# Tuning a nanobody against FemA

The target is the aminoacyltransferase FemA from Bacillales.

Target sequence: MLKLAYIDLENLLEKQKEKTVSLYQALKEAEQKLQENPNSKKSKTKHQQVKQQLEKQEKKLAETEQLIETDGTILDLAAALYIYNEHEMYYLSSGSNPKYNAYMGAYRLQWEMIKFAKEHHIDRYNFYGITGDFSDGAEDAGV

Starting nanobody, numbered sequentially rather than by an antibody scheme: EVQLVESGGGVVQPGGSLRLSCVASRIDVTLLYTAWYRQTPGNQRDWLATIFYTGRTKYADSVKGRFTVSRDNAKNTVYLQMNSLRPEDTALYYCRDKINGYWGQGTLVTVSS

A model of the two together, with the target as the first chain:
Amino acid sequence: MLKLAYIDLENLLEKQKEKTVSLYQALKEAEQKLQENPNSKKSKTKHQQVKQQLEKQEKKLAETEQLIETDGTILDLAAALYIYNEHEMYYLSSGSNPKYNAYMGAYRLQWEMIKFAKEHHIDRYNFYGITGDFSDGAEDAGV
Amino acid sequence: EVQLVESGGGVVQPGGSLRLSCVASRIDVTLLYTAWYRQTPGNQRDWLATIFYTGRTKYADSVKGRFTVSRDNAKNTVYLQMNSLRPEDTALYYCRDKINGYWGQGTLVTVSS
Repeated sequence: MLKLAYIDLENLLEKQKEKTVSLYQALKEAEQKLQENPNSKKSKTKHQQVKQQLEKQEKKLAETEQLIETDGTILDLAAALYIYNEHEMYYLSSGSNPKYNAYMGAYRLQWEMIKFAKEHHIDRYNFYGITGDFSDGAEDAGV
Repeated sequence: EVQLVESGGGVVQPGGSLRLSCVASRIDVTLLYTAWYRQTPGNQRDWLATIFYTGRTKYADSVKGRFTVSRDNAKNTVYLQMNSLRPEDTALYYCRDKINGYWGQGTLVTVSS
């Protein structure tokens, strides 16, 4: 069974845009408070903090858009080959793109396969010669 | 629904200047994240400049120091000031609303003696 971890950059970009709108609104509120009290240290500090947060968020937007232009809207993060029987699941082979390690694709694959093994009542998960019991652990595999 | 309209294109001699405008037709659509592009026949659109939510700007190397992007929120307008124009700047110029992904119709700039 071949499994792929991917990220939808269109979905990521949409969430980044929503956060950017929120930070822009906060910046406008901080600018208004600063206009009302120009000599307030509290107002100057808040304004600078929000501005810096928004500038960081703008850089994230630009990075995501550049990735979409160069690499497409769907990034393949990791792939893994699994085989299983009624009792045990084997993690046989995998690959990840080191360019995208920040998106943690390989960890998402492992989590999804642990959930699959629990759903199919598979007792053991073999990590390339390391056997572990399946236990409670919640991570959403939605990507 | 959202309409972007570029204007200010025309014919100018080398070394001349033009100011392009990009106007959003709906008042509830903002140009807070807007970019300028240009296109010559048979080629892809080239990115030139971006203005961000904060008013920060970024430029392609080919136009840095000659082109300036600015925004007037009260007029819902983004400008591209083009100075020291060269014949290779001859192109169809587009603005793009990066929030919604809309393009304008383009305005033609011709730089020739």

Every structure and outcome here is a computed prediction, with no binding measurement behind it.

## L32F+F52H

What happens if the binder's Leu32, which rests against the target's Tyr24 from CDR1, becomes phenylalanine, while its Phe52, which meets the target's Glu58 and Ala62 from CDR2, becomes histidine?

The modelled interface deteriorates, and the starting design remains the template, the best design so far. The candidate cannot be placed reliably, so extra bulk at 32 and added polarity at 52 are only possible causes.

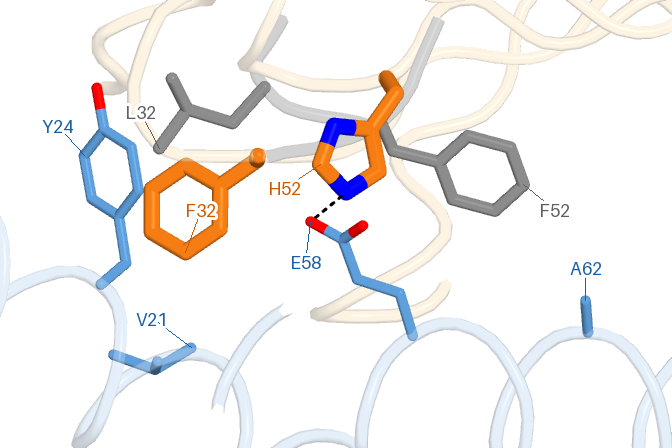
L32F and F52H near the target's Tyr24, Glu58 and Ala62, with old side chains in gray, new ones in orange and target residues in blue. Here and below, any dashes link polar atoms that lie close in one sampled model; the text follows the consensus of the predictions, so the two can differ.

## L32F+Y33I+I99W

How does L32F fare with different partners? In the binder, Tyr33 lies against the target's Leu61 and Glu65 and hydrogen-bonds to the latter, while Ile99 in CDR3 has a backbone hydrogen bond with the target's Lys17.

This candidate is expected to be a weaker binder. Its position on the target is uncertain. Isoleucine cannot reproduce tyrosine's side-chain hydrogen bond, although either new ring could also be responsible.

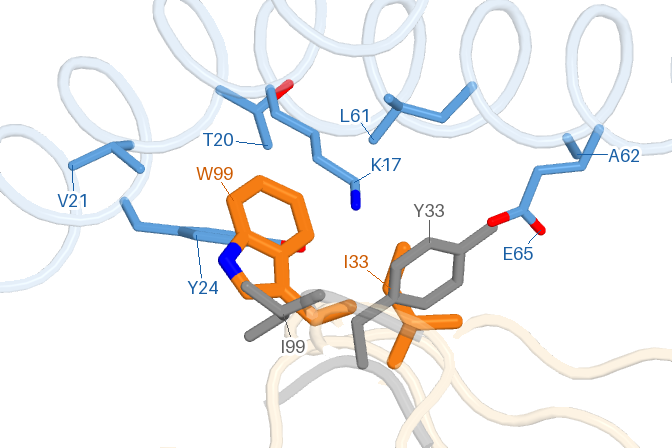
I99W and Y33I beside target residues including Lys17, Leu61 and Glu65.

## Y33L+T54D+I99G

What if Tyr33 and Ile99 shrink and the binder's Thr54 becomes acidic? This CDR2 threonine touches the target's Leu54 and Glu58, bonding to the glutamate through both backbone and side chain.

The combination is predicted to be deleterious, and no dependable binding geometry emerges. Aspartate would put negative charge beside the target's Glu58, but the other swaps remove a hydroxyl and loosen a loop, so the cause stays open.

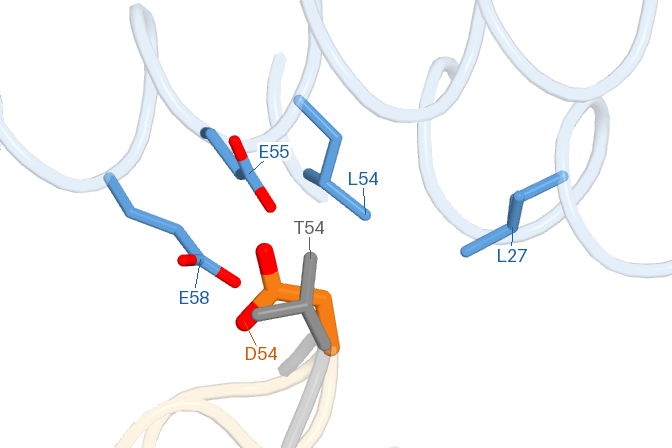
T54D laid onto the template's pose, near the target's Leu54, Glu55 and Glu58.

## F52L+Y53F

What comes of trimming the binder's Phe52 and its CDR2 neighbor Tyr53? The tyrosine nestles against the target's Thr20, Tyr24 and Leu54 and has a backbone hydrogen bond with its Glu58.

The modelled interface deteriorates. With no trustworthy placement to inspect, the loss of the ring at 52 cannot be separated from the loss of the hydroxyl at 53.

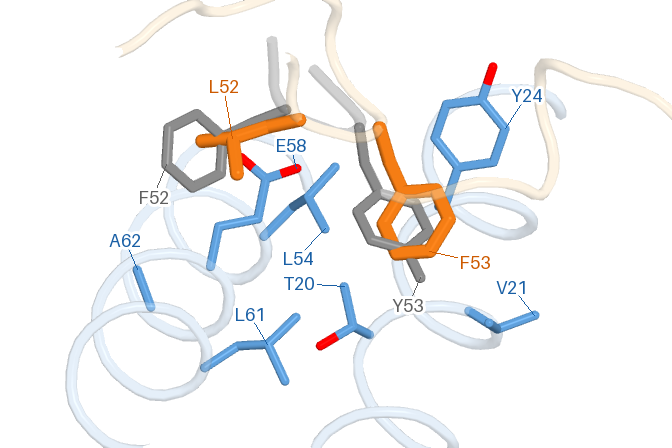
Y53F and F52L among target residues including Tyr24, Leu54, Glu58 and Ala62.

## Y53F+K98L

Does Y53F behave differently with a CDR3 swap? The binder's Lys98 forms a salt bridge with the target's Glu65 and a backbone hydrogen bond with its Lys17.

A weaker binder is expected, again with an unresolved pose. Leucine cannot make the salt bridge, which is a plausible cost, though Y53F may contribute too.

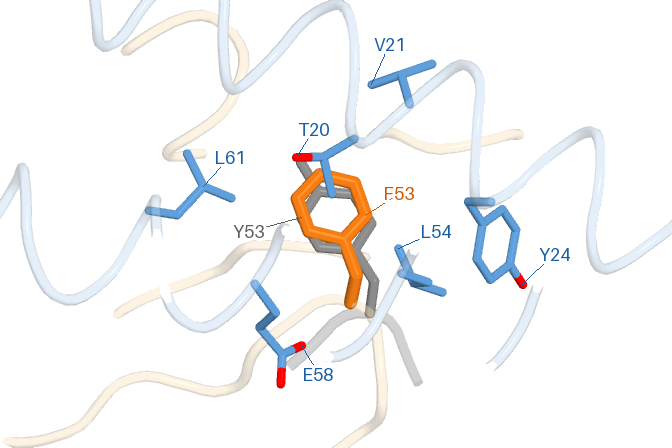
Y53F near the target's Thr20, Tyr24, Leu54 and Glu58.

## L32G+Y53I

The binder's Leu32 and Tyr53 both lean on the target's Tyr24, so what do smaller residues do there?

The pair is predicted to be deleterious. The model gives no firm arrangement, but removing one side chain and shortening the other probably leaves Tyr24 poorly covered.

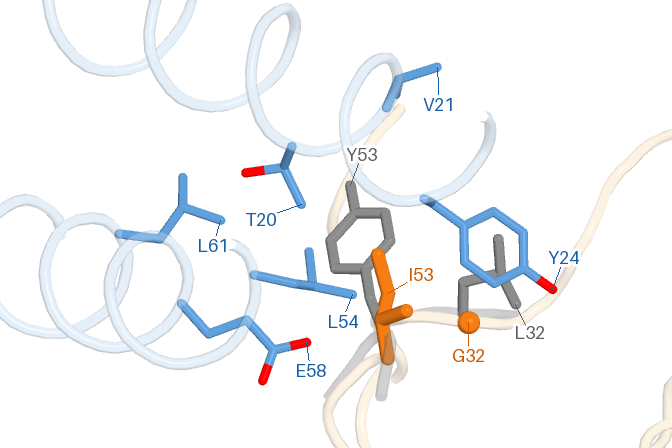
Y53I and L32G near the target's Thr20, Tyr24 and Leu54.

## L32H+K58T

What about histidine in place of Leu32, against the target's Tyr24, together with threonine for the binder's Lys58, a CDR2 residue with no consistent target contact?

The modelled interface improves greatly, and this candidate becomes the template. His32 still meets Tyr24, and Thr58 only grazes the target's Ala62 and Gln66, but the whole nanobody shifts. Its Tyr33 now reaches the target's Lys17, framework Trp47 reaches Glu69, and Phe52 reaches Leu61. Tyr53 leaves the target's Thr20, and Ile99 gives up its bond to Lys17.

A shorter, uncharged residue at binder position 58 may let the nanobody settle more closely along the helix, though neither swap is tested alone.

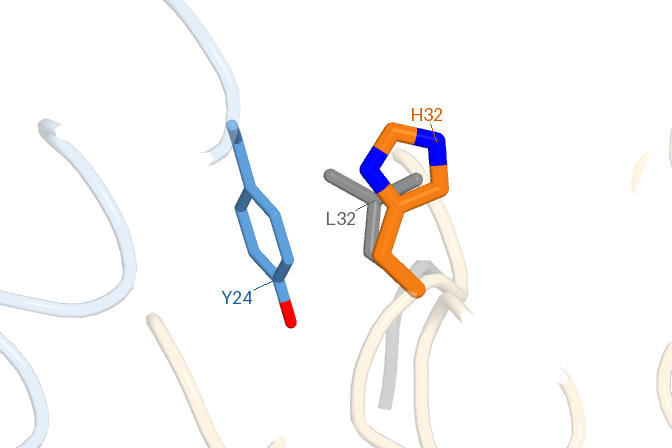
L32H beside the target's Tyr24.

## Y33H+F52Y+K98Q

Can polar substitutes serve at these binder positions? In the new template, Tyr33 spans the target's Lys17, Leu61 and Glu65, Phe52 covers Glu58, Leu61 and Ala62, and Lys98 still bonds to Lys17 and Glu65.

The candidate is expected to be a much weaker binder, and its placement is unreliable. Shortening residue 33 and neutralizing residue 98 may undermine the hold on Glu65, while the effect of the added hydroxyl at 52 is unknown.

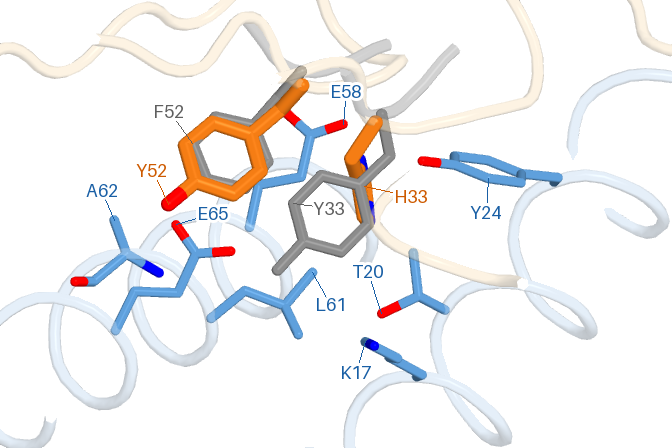
Y33H and F52Y laid onto the template's pose, near the target's Lys17, Glu58, Leu61 and Glu65.

## F52K+Y53V+K98Y

What if the binder's lysine and aromatic residues are redistributed? Phe52 sits by the target's Glu58, Lys98 pairs with Glu65, and Tyr53 now touches Tyr24, Leu27 and Leu54.

The modelled interface deteriorates sharply, leaving no credible pose. Lysine at 52 could in principle pair with the target's Glu58, but any such gain seems outweighed by giving up both CDR2 rings and the existing salt bridge.

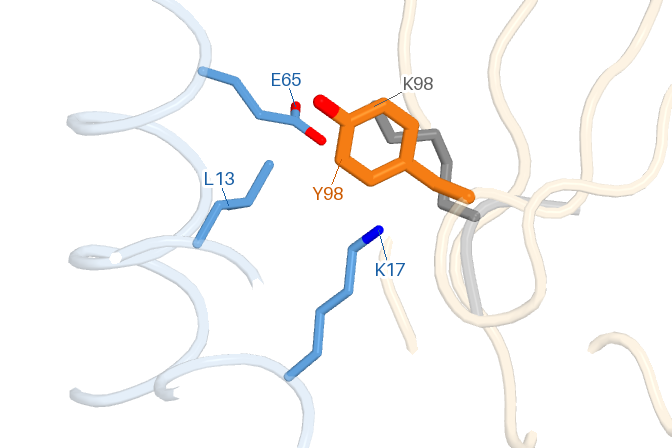
K98Y laid onto the template's pose, near the target's Leu13, Lys17 and Glu65.

## T54N

Is asparagine interchangeable with the binder's Thr54, which touches the target's Leu54, Glu55 and Glu58 and hydrogen-bonds to the last?

This swap alone is predicted to be strongly deleterious. The complex is too uncertain to show new contacts. Since the earlier candidate with aspartate here also lost ground, the site probably favors threonine's compact, branched shape and the position of its hydroxyl.

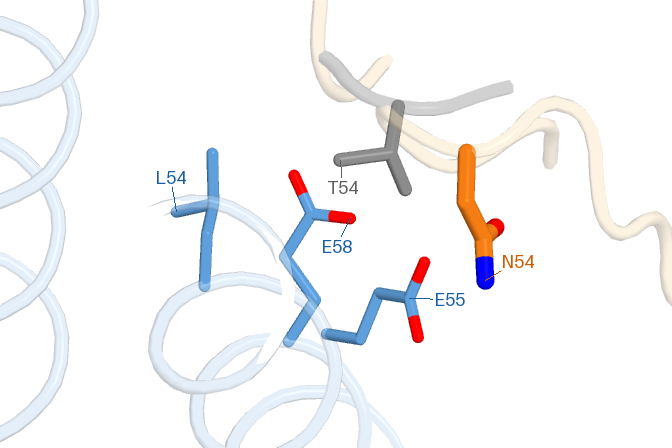
T54N near the target's Leu54, Glu55 and Glu58.

## R56V

How does valine compare with the binder's Arg56? This CDR2 arginine formed a salt bridge with the target's Glu58 in the starting design, but in the template it simply lies against the target's Lys59.

The swap is predicted to be beneficial and joins the template. Val56 touches both Glu58 and Lys59. Elsewhere in the binder, His32 gains a backbone hydrogen bond with Tyr24 and Thr58 settles against Ala62. Valine likely fits the hydrocarbon stems of the target's charged side chains while removing a positive charge next to Lys59.

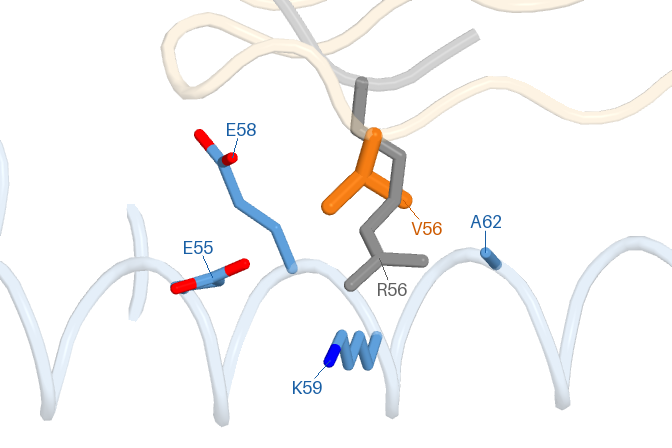
R56V near the target's Glu55, Glu58, Lys59 and Ala62.

## Y33K

What does lysine do in place of the binder's Tyr33, which contacts the target's Lys17 and Leu61 and hydrogen-bonds to Glu65?

The result is expected to be a far weaker binder. Lys33 does form a salt bridge with Glu65, but the ring's contacts disappear. So do the hydrogen bonds from the binder's His32 to Tyr24, Thr50 to Glu65, and Lys98 to Lys17. Tyrosine apparently offers a combination of breadth and polar reach that lysine lacks, as do the isoleucine, leucine and histidine tried earlier.

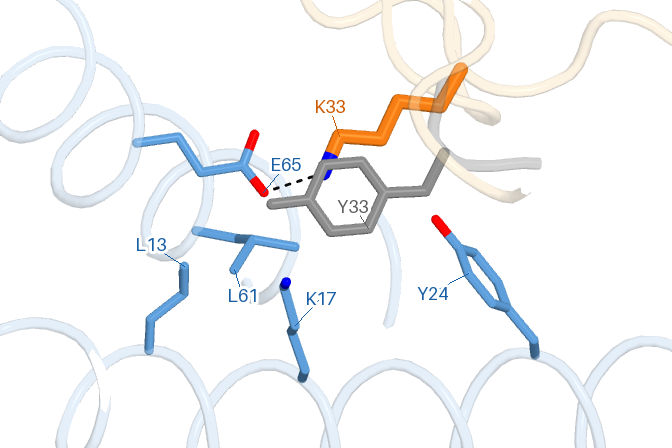
Y33K near the target's Lys17, Tyr24, Leu61 and Glu65.

## V29F+H32L+F52L

What follows from enlarging the binder's Val29, restoring Leu32 and shortening Phe52? Val29 in CDR1 has no lasting target contact, His32 touches and bonds to the target's Tyr24, and Phe52 covers Glu58, Leu61 and Ala62.

The modelled interface improves, and all three swaps enter the template. Phe29 still makes no regular contact, Leu32 touches Tyr24 without the hydrogen bond, and Leu52 retains only the target's Glu58. The gains lie nearby: the binder's Thr30 now rests against Tyr24 and hydrogen-bonds to it, and Thr50 presses against Glu65.

The loops may have resettled, but no single swap can be credited. Histidine at 32 is evidently dispensable, and F52L, earlier part of a losing pair, is tolerated in this setting.

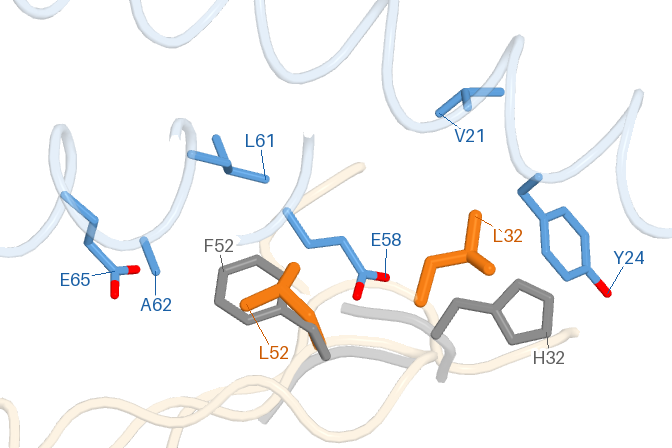
F52L and H32L near the target's Tyr24, Glu58, Leu61 and Ala62.

## L52T+Y53H+T58E

How does a more polar CDR2 fare? The binder's Leu52 touches the target's Glu58, and its Thr58 touches Ala62. Tyr53 lies against Tyr24 and Leu27, hydrogen-bonds to Lys28 and keeps its backbone bond with Glu58.

These swaps are predicted to be highly deleterious. Thr52 gains a hydrogen bond to the target's Glu58, but His53 loses Leu27 and Lys28, and the new glutamate only skims Ala62, Glu63 and Gln66. The binder's Tyr33 also parts from Lys17, Trp47 parts from Glu69, and Thr50 loses its bond to Glu65. The smaller ring and an acid facing an acidic helix are both plausible causes.

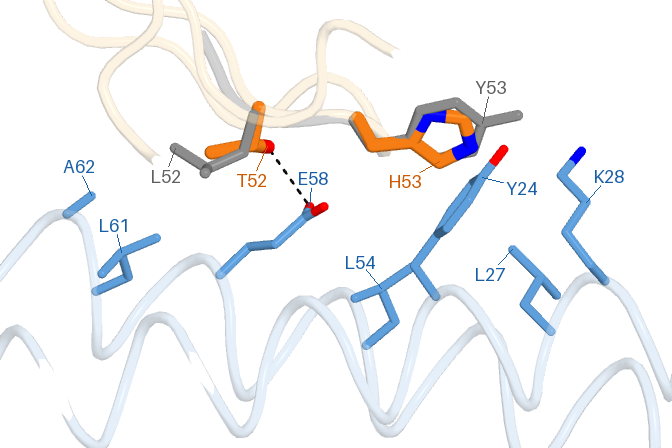
Y53H and L52T near the target's Tyr24, Leu27, Lys28 and Glu58.

## G55S

What does a small side chain do at the binder's Gly55, a CDR2 residue that only brushes the target's Glu58?

The swap is predicted to be neutral, so the template keeps glycine. Ser55 makes the same marginal contact, suggesting that it has room but little to engage.

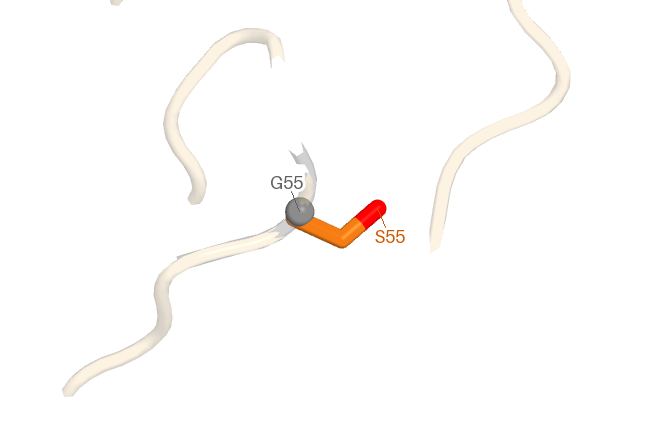
G55S, with no target residue close enough to be drawn.

## What FemA asks of a binder

The best design carries V29F+F52L+R56V+K58T, with position 32 back at leucine. Its interface is modelled with confidence, and it is expected to be a much stronger binder than the start.

Final sequence: EVQLVESGGGVVQPGGSLRLSCVASRIDFTLLYTAWYRQTPGNQRDWLATILYTGVTTYADSVKGRFTVSRDNAKNTVYLQMNSLRPEDTALYYCRDKINGYWGQGTLVTVSS

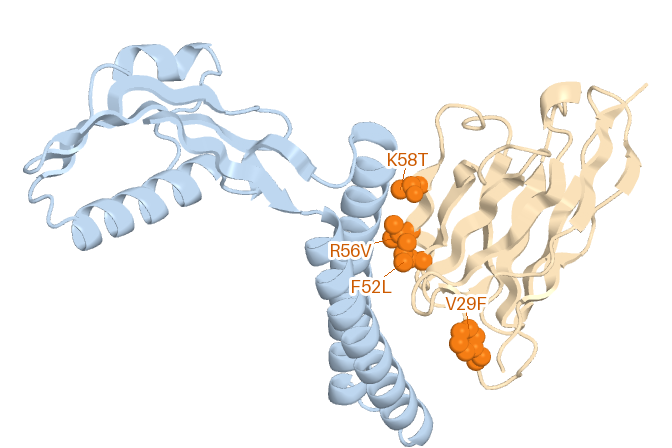
The final complex, with the target in pale blue, the binder in pale orange and side chains that differ from the start as orange spheres.

The predictions favor a binder that covers the exposed side chains of the target's helices while hydrogen-bonding to Glu58 and Glu65. The clearest preferences are the binder's Thr54, a compact hydroxyl-bearing residue at Glu58, and Tyr33, a broad ring whose hydroxyl reaches Glu65. Thr50 and the positive Lys98 also engage Glu65, though Lys98 is never changed alone.

Around the target's Tyr24, the models favor Thr30, leucine or histidine at 32, and Tyr53, which also reaches Leu27 and Lys28. Every candidate replacing Tyr53 fares worse, always with other swaps present. Modest, uncharged side chains suit the rest of the CDR2 contact surface: Leu52, Val56 and Thr58. At the edges, the binder's Trp47 meets Glu69, Tyr59 has a backbone bond with Gln66, and Ile99 touches Lys17 and Val21.

The predictions argue against replacing Tyr33 or Thr54, keeping arginine beside the target's Lys59 and, more tentatively, placing acids near its glutamates. They also caution against trading a well-fitted ring for a new salt bridge or hydrogen bond, which can form even as the modelled interface as a whole deteriorates.